A glycine on one helix of the target, a sialate O-acetylesterase domain-containing protein, leaves a gap among the leucine and alanine side chains around it. The starting nanobody covers this patch with CDR2, while CDR3 runs along a neighboring strand. All structures here are predicted, and the effect of each substitution is inferred from computation, not measured.

Target sequence: MAGFLWWQGDKDRYNAAHSAMYGKNLVQLFKALRKEFNAPKAKMVVATLGQTDKDEATGNEKMIIDGMFAFGKAYPGEAAVVYTHPLSMGSSSNAHYGGNAKTYMNVGLGMGAAMVELLKGAK

Starting nanobody: QVQLVESGGGVVQPGRSLRLSCAASGFTFSSASMGWYRQAPGKQRELVANIFSFGSSPNYADSVKGRFTISRDNSKNTMYLQMNSLKPEDTAVYYCAKLGVIYYRDYKDYWGQGTQVTVSS

Computed backbone of the complex, before any changes:
Amino acid sequence: MAGFLWWQGDKDRYNAAHSAMYGKNLVQLFKALRKEFNAPKAKMVVATLGQTDKDEATGNEKMIIDGMFAFGKAYPGEAAVVYTHPLSMGSSSNAHYGGNAKTYMNVGLGMGAAMVELLKGAK
Amino acid sequence: QVQLVESGGGVVQPGRSLRLSCAASGFTFSSASMGWYRQAPGKQRELVANIFSFGSSPNYADSVKGRFTISRDNSKNTMYLQMNSLKPEDTAVYYCAKLGVIYYRDYKDYWGQGTQVTVSS
Repeated sequence: MAGFLWWQGDKDRYNAAHSAMYGKNLVQLFKALRKEFNAPKAKMVVATLGQTDKDEATGNEKMIIDGMFAFGKAYPGEAAVVYTHPLSMGSSSNAHYGGNAKTYMNVGLGMGAAMVELLKGAK
Repeated sequence: QVQLVESGGGVVQPGRSLRLSCAASGFTFSSASMGWYRQAPGKQRELVANIFSFGSSPNYADSVKGRFTISRDNSKNTMYLQMNSLKPEDTAVYYCAKLGVIYYRDYKDYWGQGTQVTVSS
């Protein structure tokens, strides 16, 4: 098992306690996945929510994205964060997540590229 | 250290064209995603176009689609914005940015100092 890809968190933004714990929950998830799959060197890529602008976010959305970045910084060479707001262009594409194939392809390509960099460049 | 220097701005009449350049140094240009942003007086900075390192086609704001083209020349460490059919509403300071899309070593975003584009008769 080379690594884990994670793109989730939309529902957590409706709950302040879940939002506040998001970064710590990512740490627990990463450790649990490494243990469960017997993959102590597996890498992890976390993608942010496309609607969240990291420079203007407030409240629960800010806590979630700050938690994702804190997670990435805590695991240099082992984890990466893909900031997806620029991939969605911030326009109506956030409101059309379910219908915008270009956004999903861009996010997938970005997460894949991040995983490749972790697997070859992070040694 | 990362440096981004915009050039090619100026004053032009509506309907004319300009080509902006962003000279980059201090990082591996071919591995970076890049973008153009603009800020008009009294408005928030807005995204104009992105060009990615990982094989996606460029993205454009709806207001510039069909008129503006972003490109890059990795041999010259330079990003470009070809702006055709310019309108008064395109008047702004244009900034190039090293986009933080993939974060795993360097978590900073980098911006140029901007170049003024003024479209008026």

Numbering is sequential along each chain and follows no antibody scheme. Each variant is made from the best design so far and compared with it.

The first variant, I102V in CDR3, ranks worse. Binder Ile102 rests against target Ala113 and Ala114, whereas the valine variant cannot be placed reliably. The extra carbon of isoleucine may be needed to reach these small side chains.

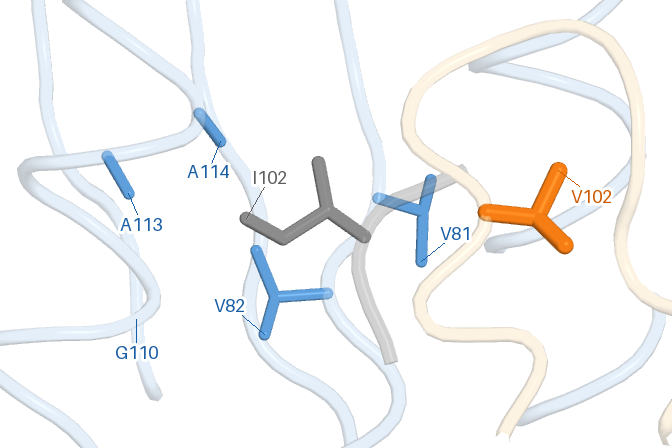
I102V near target Gly110, Ala113 and Ala114, with the old side chain in gray, the new one in orange and target residues in blue. The close-ups each come from a single predicted structure, whose polar contacts are dashed; only those that persist from model to model count as bonds in the text.

F54P in CDR2 is predicted to destabilize the complex severely. Binder Phe54 lies over target Gly110, among Leu87, Leu109 and Ala113. With proline, no dependable binding geometry emerges, plausibly because the flat aromatic surface is gone and the loop backbone is constrained.

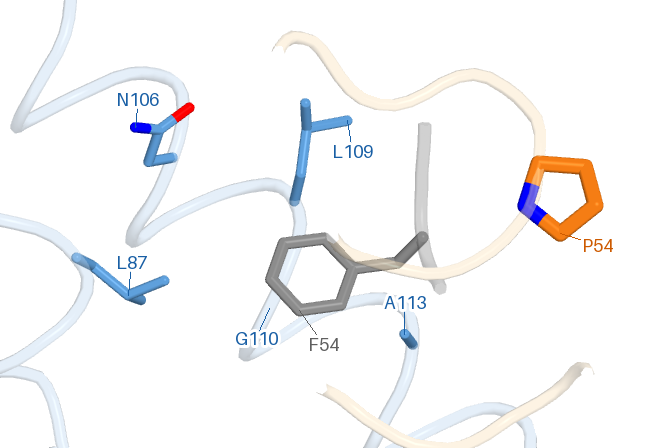
F54P laid onto the earlier design's pose, with target Leu87, Leu109, Gly110 and Ala113.

With V101K in CDR3, predicted binding is greatly reduced. Binder Val101 forms a backbone-to-backbone hydrogen bond with target Tyr83 and contacts Pro86 and Leu87. The variant's placement is uncertain, but a long, charged side chain probably suits this nonpolar patch poorly.

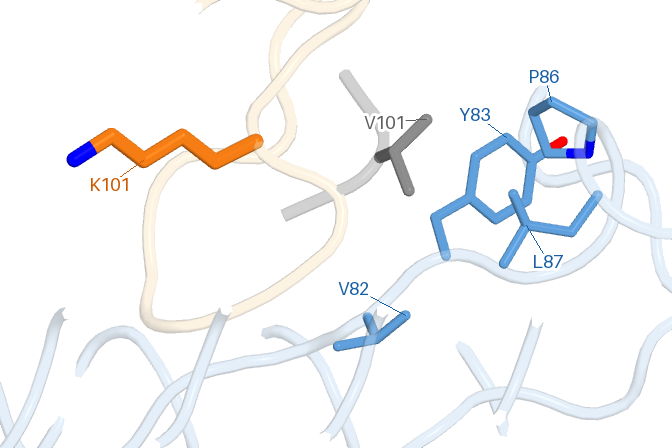
V101K laid onto the earlier design's pose, with target Tyr83, Pro86 and Leu87.

D109L, also in CDR3, ranks far worse. Binder Asp109 makes a salt bridge with target Lys54, despite the like charge of nearby Asp55. Leucine cannot form that ion pair, which may be why the prediction settles on no clear arrangement.

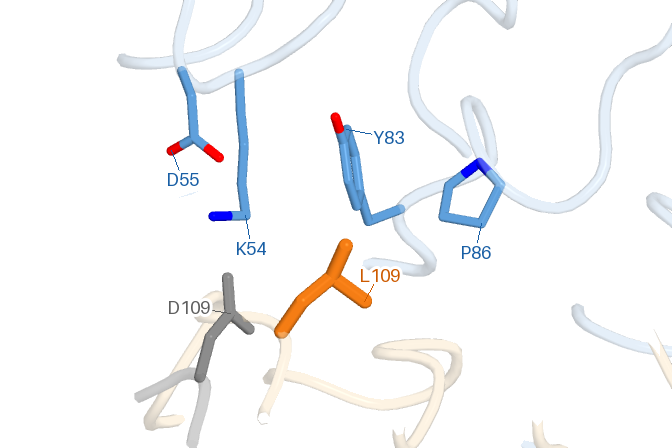
D109L beside target Lys54, Asp55 and Tyr83.

S56G in CDR2 is predicted to strengthen binding. Binder Ser56 hydrogen bonds to target Asn106, while glycine only grazes Asn106 and Leu109. In exchange, binder Ser57 gains a backbone hydrogen bond to Asn106 and a contact with target Lys102, suggesting that glycine lets the loop settle more favorably. S56G is carried forward.

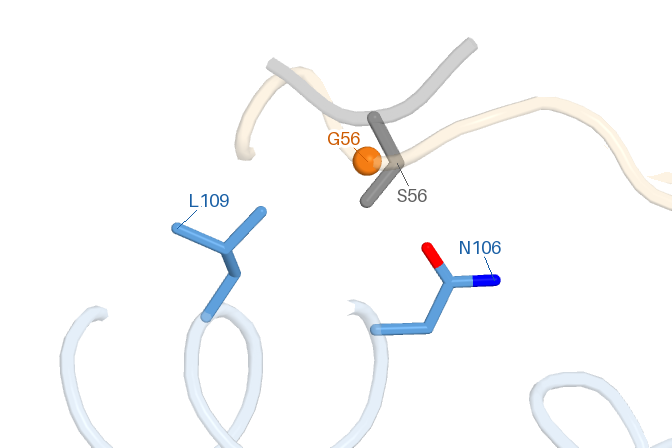
S56G beside target Asn106 and Leu109.

Y104F in CDR3 leaves predicted binding essentially unchanged. Binder Tyr104 contacts target Ala80 and Glu117 and hydrogen bonds to the latter. Phenylalanine loses that bond but adds contacts with Ala114, Leu118 and Ala122, while binder Asn50 loses its hydrogen bond to the target Pro86 backbone. The gains and losses may cancel, and tyrosine stays.

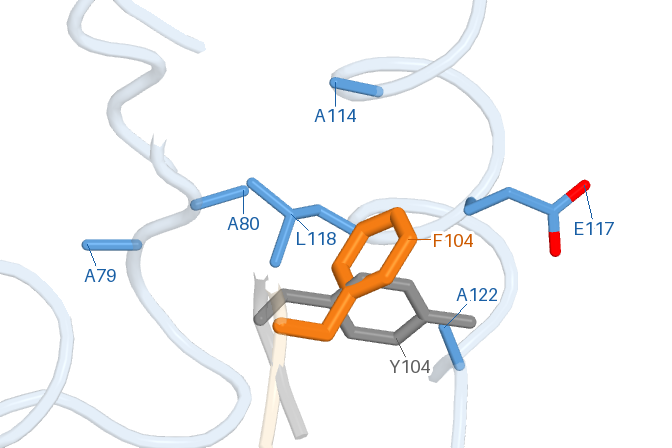
Y104F among target Ala80, Ala114, Glu117, Leu118 and Ala122.

At the adjacent position, Y103I ranks better. Both residues contact target Phe69 and pair with the Val81 backbone, but isoleucine packs against Val81 in place of Tyr83. Binder Tyr107 also gains a backbone hydrogen bond to target Lys54. A β-branched side chain may suit this strand-like stretch, and Y103I joins S56G in the best design so far.

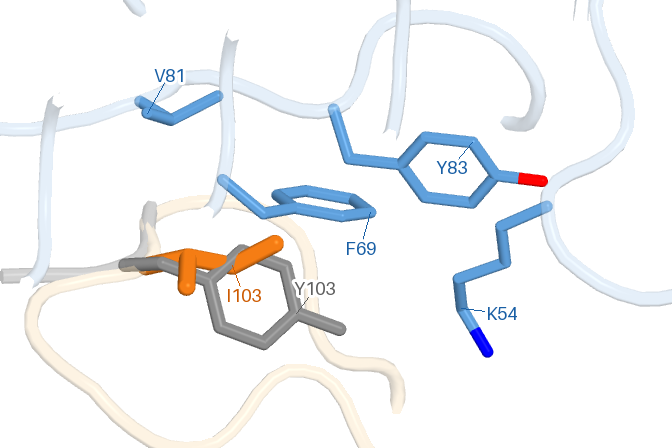
Y103I with target Lys54, Phe69, Val81 and Tyr83.

F54Y is predicted to weaken binding sharply. The ring still covers target Leu109, Gly110 and Ala113, but it loses Leu87, and packing against Asn106 gives way to a hydrogen bond with that residue's backbone. Accommodating a hydroxyl in this largely nonpolar hollow seems to cost more than the new bond returns.

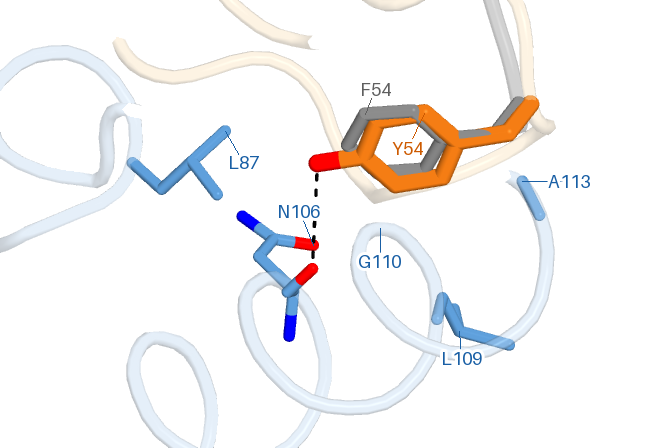
F54Y among target Leu87, Asn106, Leu109, Gly110 and Ala113.

The D109H variant ranks far worse. Histidine leans on target Tyr83 instead of forming the salt bridge with Lys54, and binder Ile103 loses its packing against target Val81. Together with the leucine result, this points to a need for negative charge here.

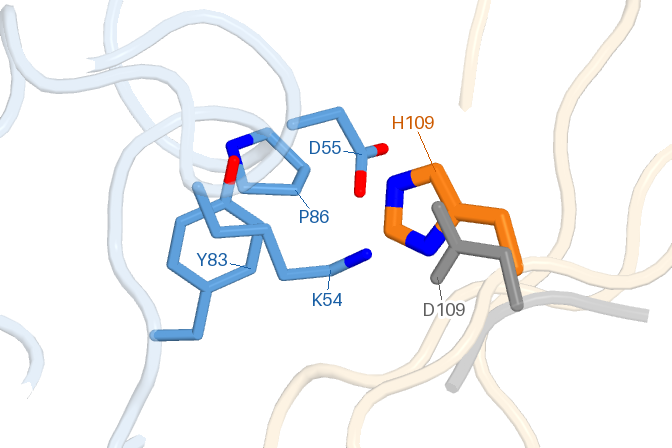
D109H beside target Lys54, Asp55 and Tyr83.

S57G in CDR2 reduces predicted binding. Binder Ser57 contacts target Lys102 and hydrogen bonds through its backbone to Asn106, whereas glycine hardly reaches either. Binder Asn59 also loses a hydrogen bond to the target Pro86 backbone. A third consecutive glycine may leave the loop too flexible.

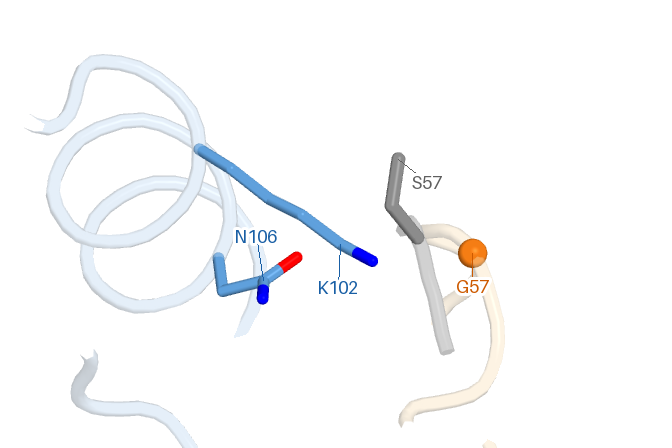
S57G beside target Lys102 and Asn106.

V101I ranks about the same as the best design so far. Isoleucine keeps the backbone pairing with target Tyr83 and the contacts with Pro86 and Leu87. The site appears to tolerate a slightly larger nonpolar group without benefiting from it, and valine is retained.

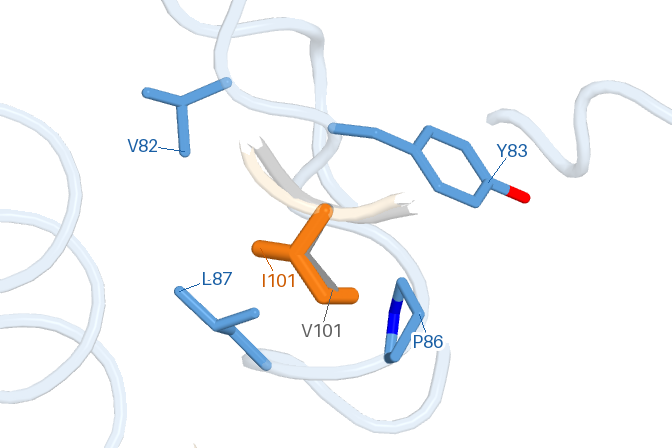
V101I with target Tyr83, Pro86 and Leu87.

F54S is predicted to destabilize the complex greatly. Serine is too small and polar to replace a ring spanning target Leu87, Asn106, Leu109, Gly110 and Ala113, and the nanobody's position becomes uncertain. All three substitutions here are consistent with a preference for a flat, nonpolar side chain.

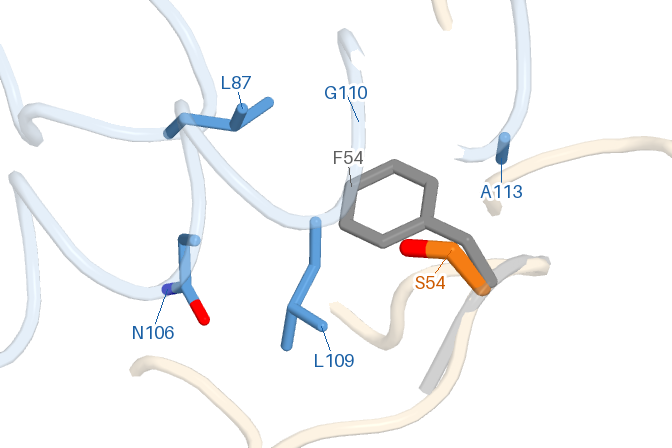
F54S laid onto the earlier design's pose, with target Leu87, Asn106, Leu109, Gly110 and Ala113.

Y107F in CDR3 ranks worse. Phenylalanine retains tyrosine's backbone hydrogen bond to target Lys54 and its contact with Phe69, and adds packing against Lys54. These contacts do not explain the decline, although the only chemical change is loss of the polar hydroxyl.

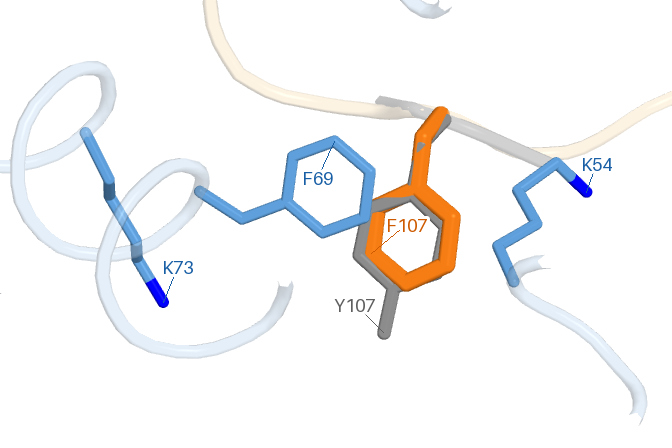
Y107F near target Lys54, Phe69 and Lys73.

At the same position, Y107W is predicted to weaken binding. Tryptophan lies against target Lys54 but gives up both the backbone hydrogen bond to it and the contact with Phe69. The larger ring may not fit where tyrosine does.

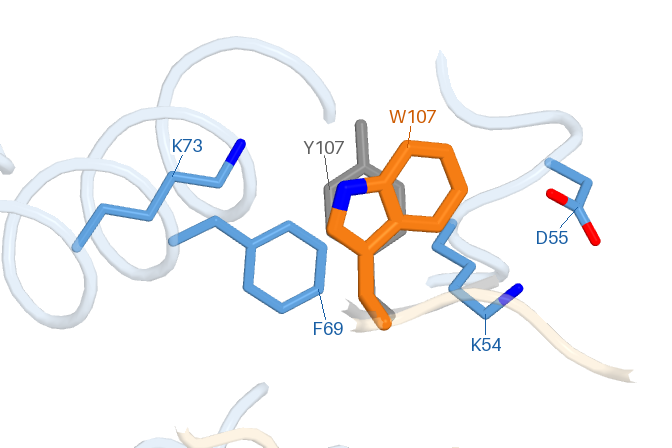
Y107W near target Lys54, Asp55, Phe69 and Lys73.

With G56K, predicted binding is much reduced. Glycine brushes target Asn106 and Leu109, whereas lysine finds no lasting partner. Binder Ser57 loses its hold on target Lys102 and Asn106, and binder Asn59 its bond to target Pro86, although binder Tyr104 gains a contact with target Ala122. A side chain here, especially a long one, probably disfavors the loop shape that glycine allows.

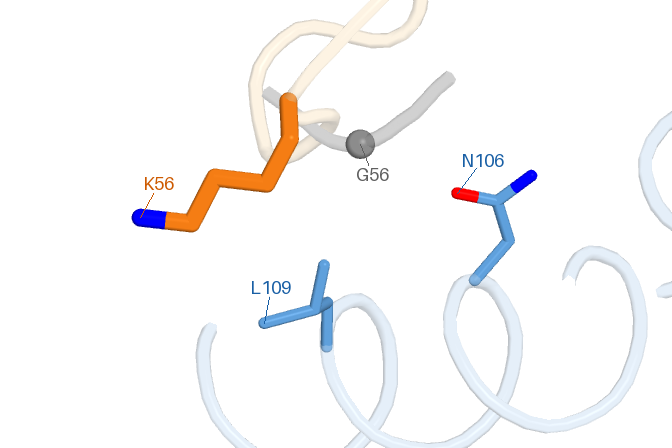
G56K beside target Asn106 and Leu109.

Y107Q is predicted to stabilize the complex. Glutamine makes the same backbone hydrogen bond to target Lys54 and the same contact with Phe69 as tyrosine, so the contacts leave the gain unexplained. A slender, polar side chain may suit this lysine-flanked spot better than any of the aromatic rings tried. Y107Q is kept.

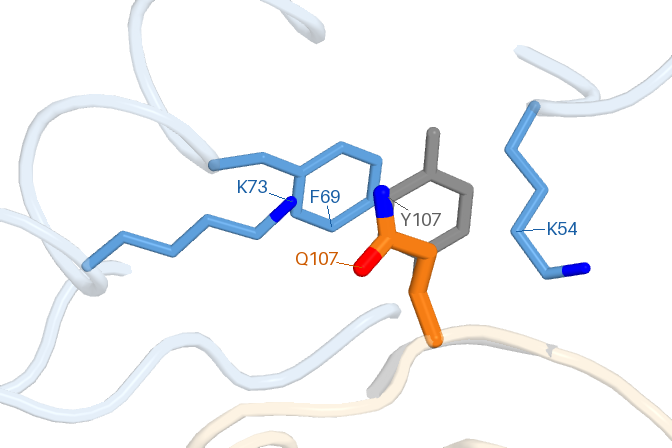
Y107Q near target Lys54, Phe69 and Lys73.

The best design overall combines S56G, Y103I and Y107Q. It ranks far better than the starting nanobody, and its interface is predicted with confidence.

Final nanobody: QVQLVESGGGVVQPGRSLRLSCAASGFTFSSASMGWYRQAPGKQRELVANIFSFGGSPNYADSVKGRFTISRDNSKNTMYLQMNSLKPEDTAVYYCAKLGVIIYRDQKDYWGQGTQVTVSS

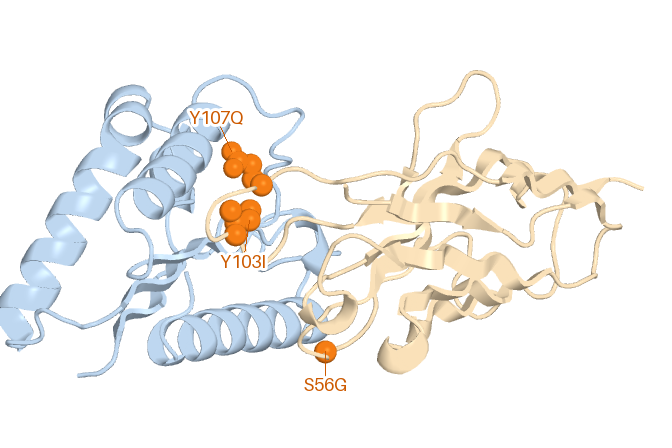
The final complex, with the target in pale blue, the binder in pale orange and the side chains that differ from the start as orange spheres.

Against this target, the predictions favor closely fitted nonpolar contacts supported by backbone hydrogen bonds and a salt bridge. In CDR2, they favor binder Phe54 over target Gly110, where proline, serine and even tyrosine are very costly. Glycine ranks best at binder position 56 and lysine is to be avoided, but the benefit of glycine does not extend to position 57, where serine is preferred.

In CDR3, they favor β-branched nonpolar residues along the target strand: valine or isoleucine rather than lysine at 101, isoleucine over valine at 102, and isoleucine over tyrosine at 103. Binder position 104 accepts either tyrosine or phenylalanine, while 107 does best with glutamine and worst with phenylalanine or tryptophan. At 109, they favor an aspartate paired with target Lys54 and strongly disfavor giving up that charge for leucine or histidine.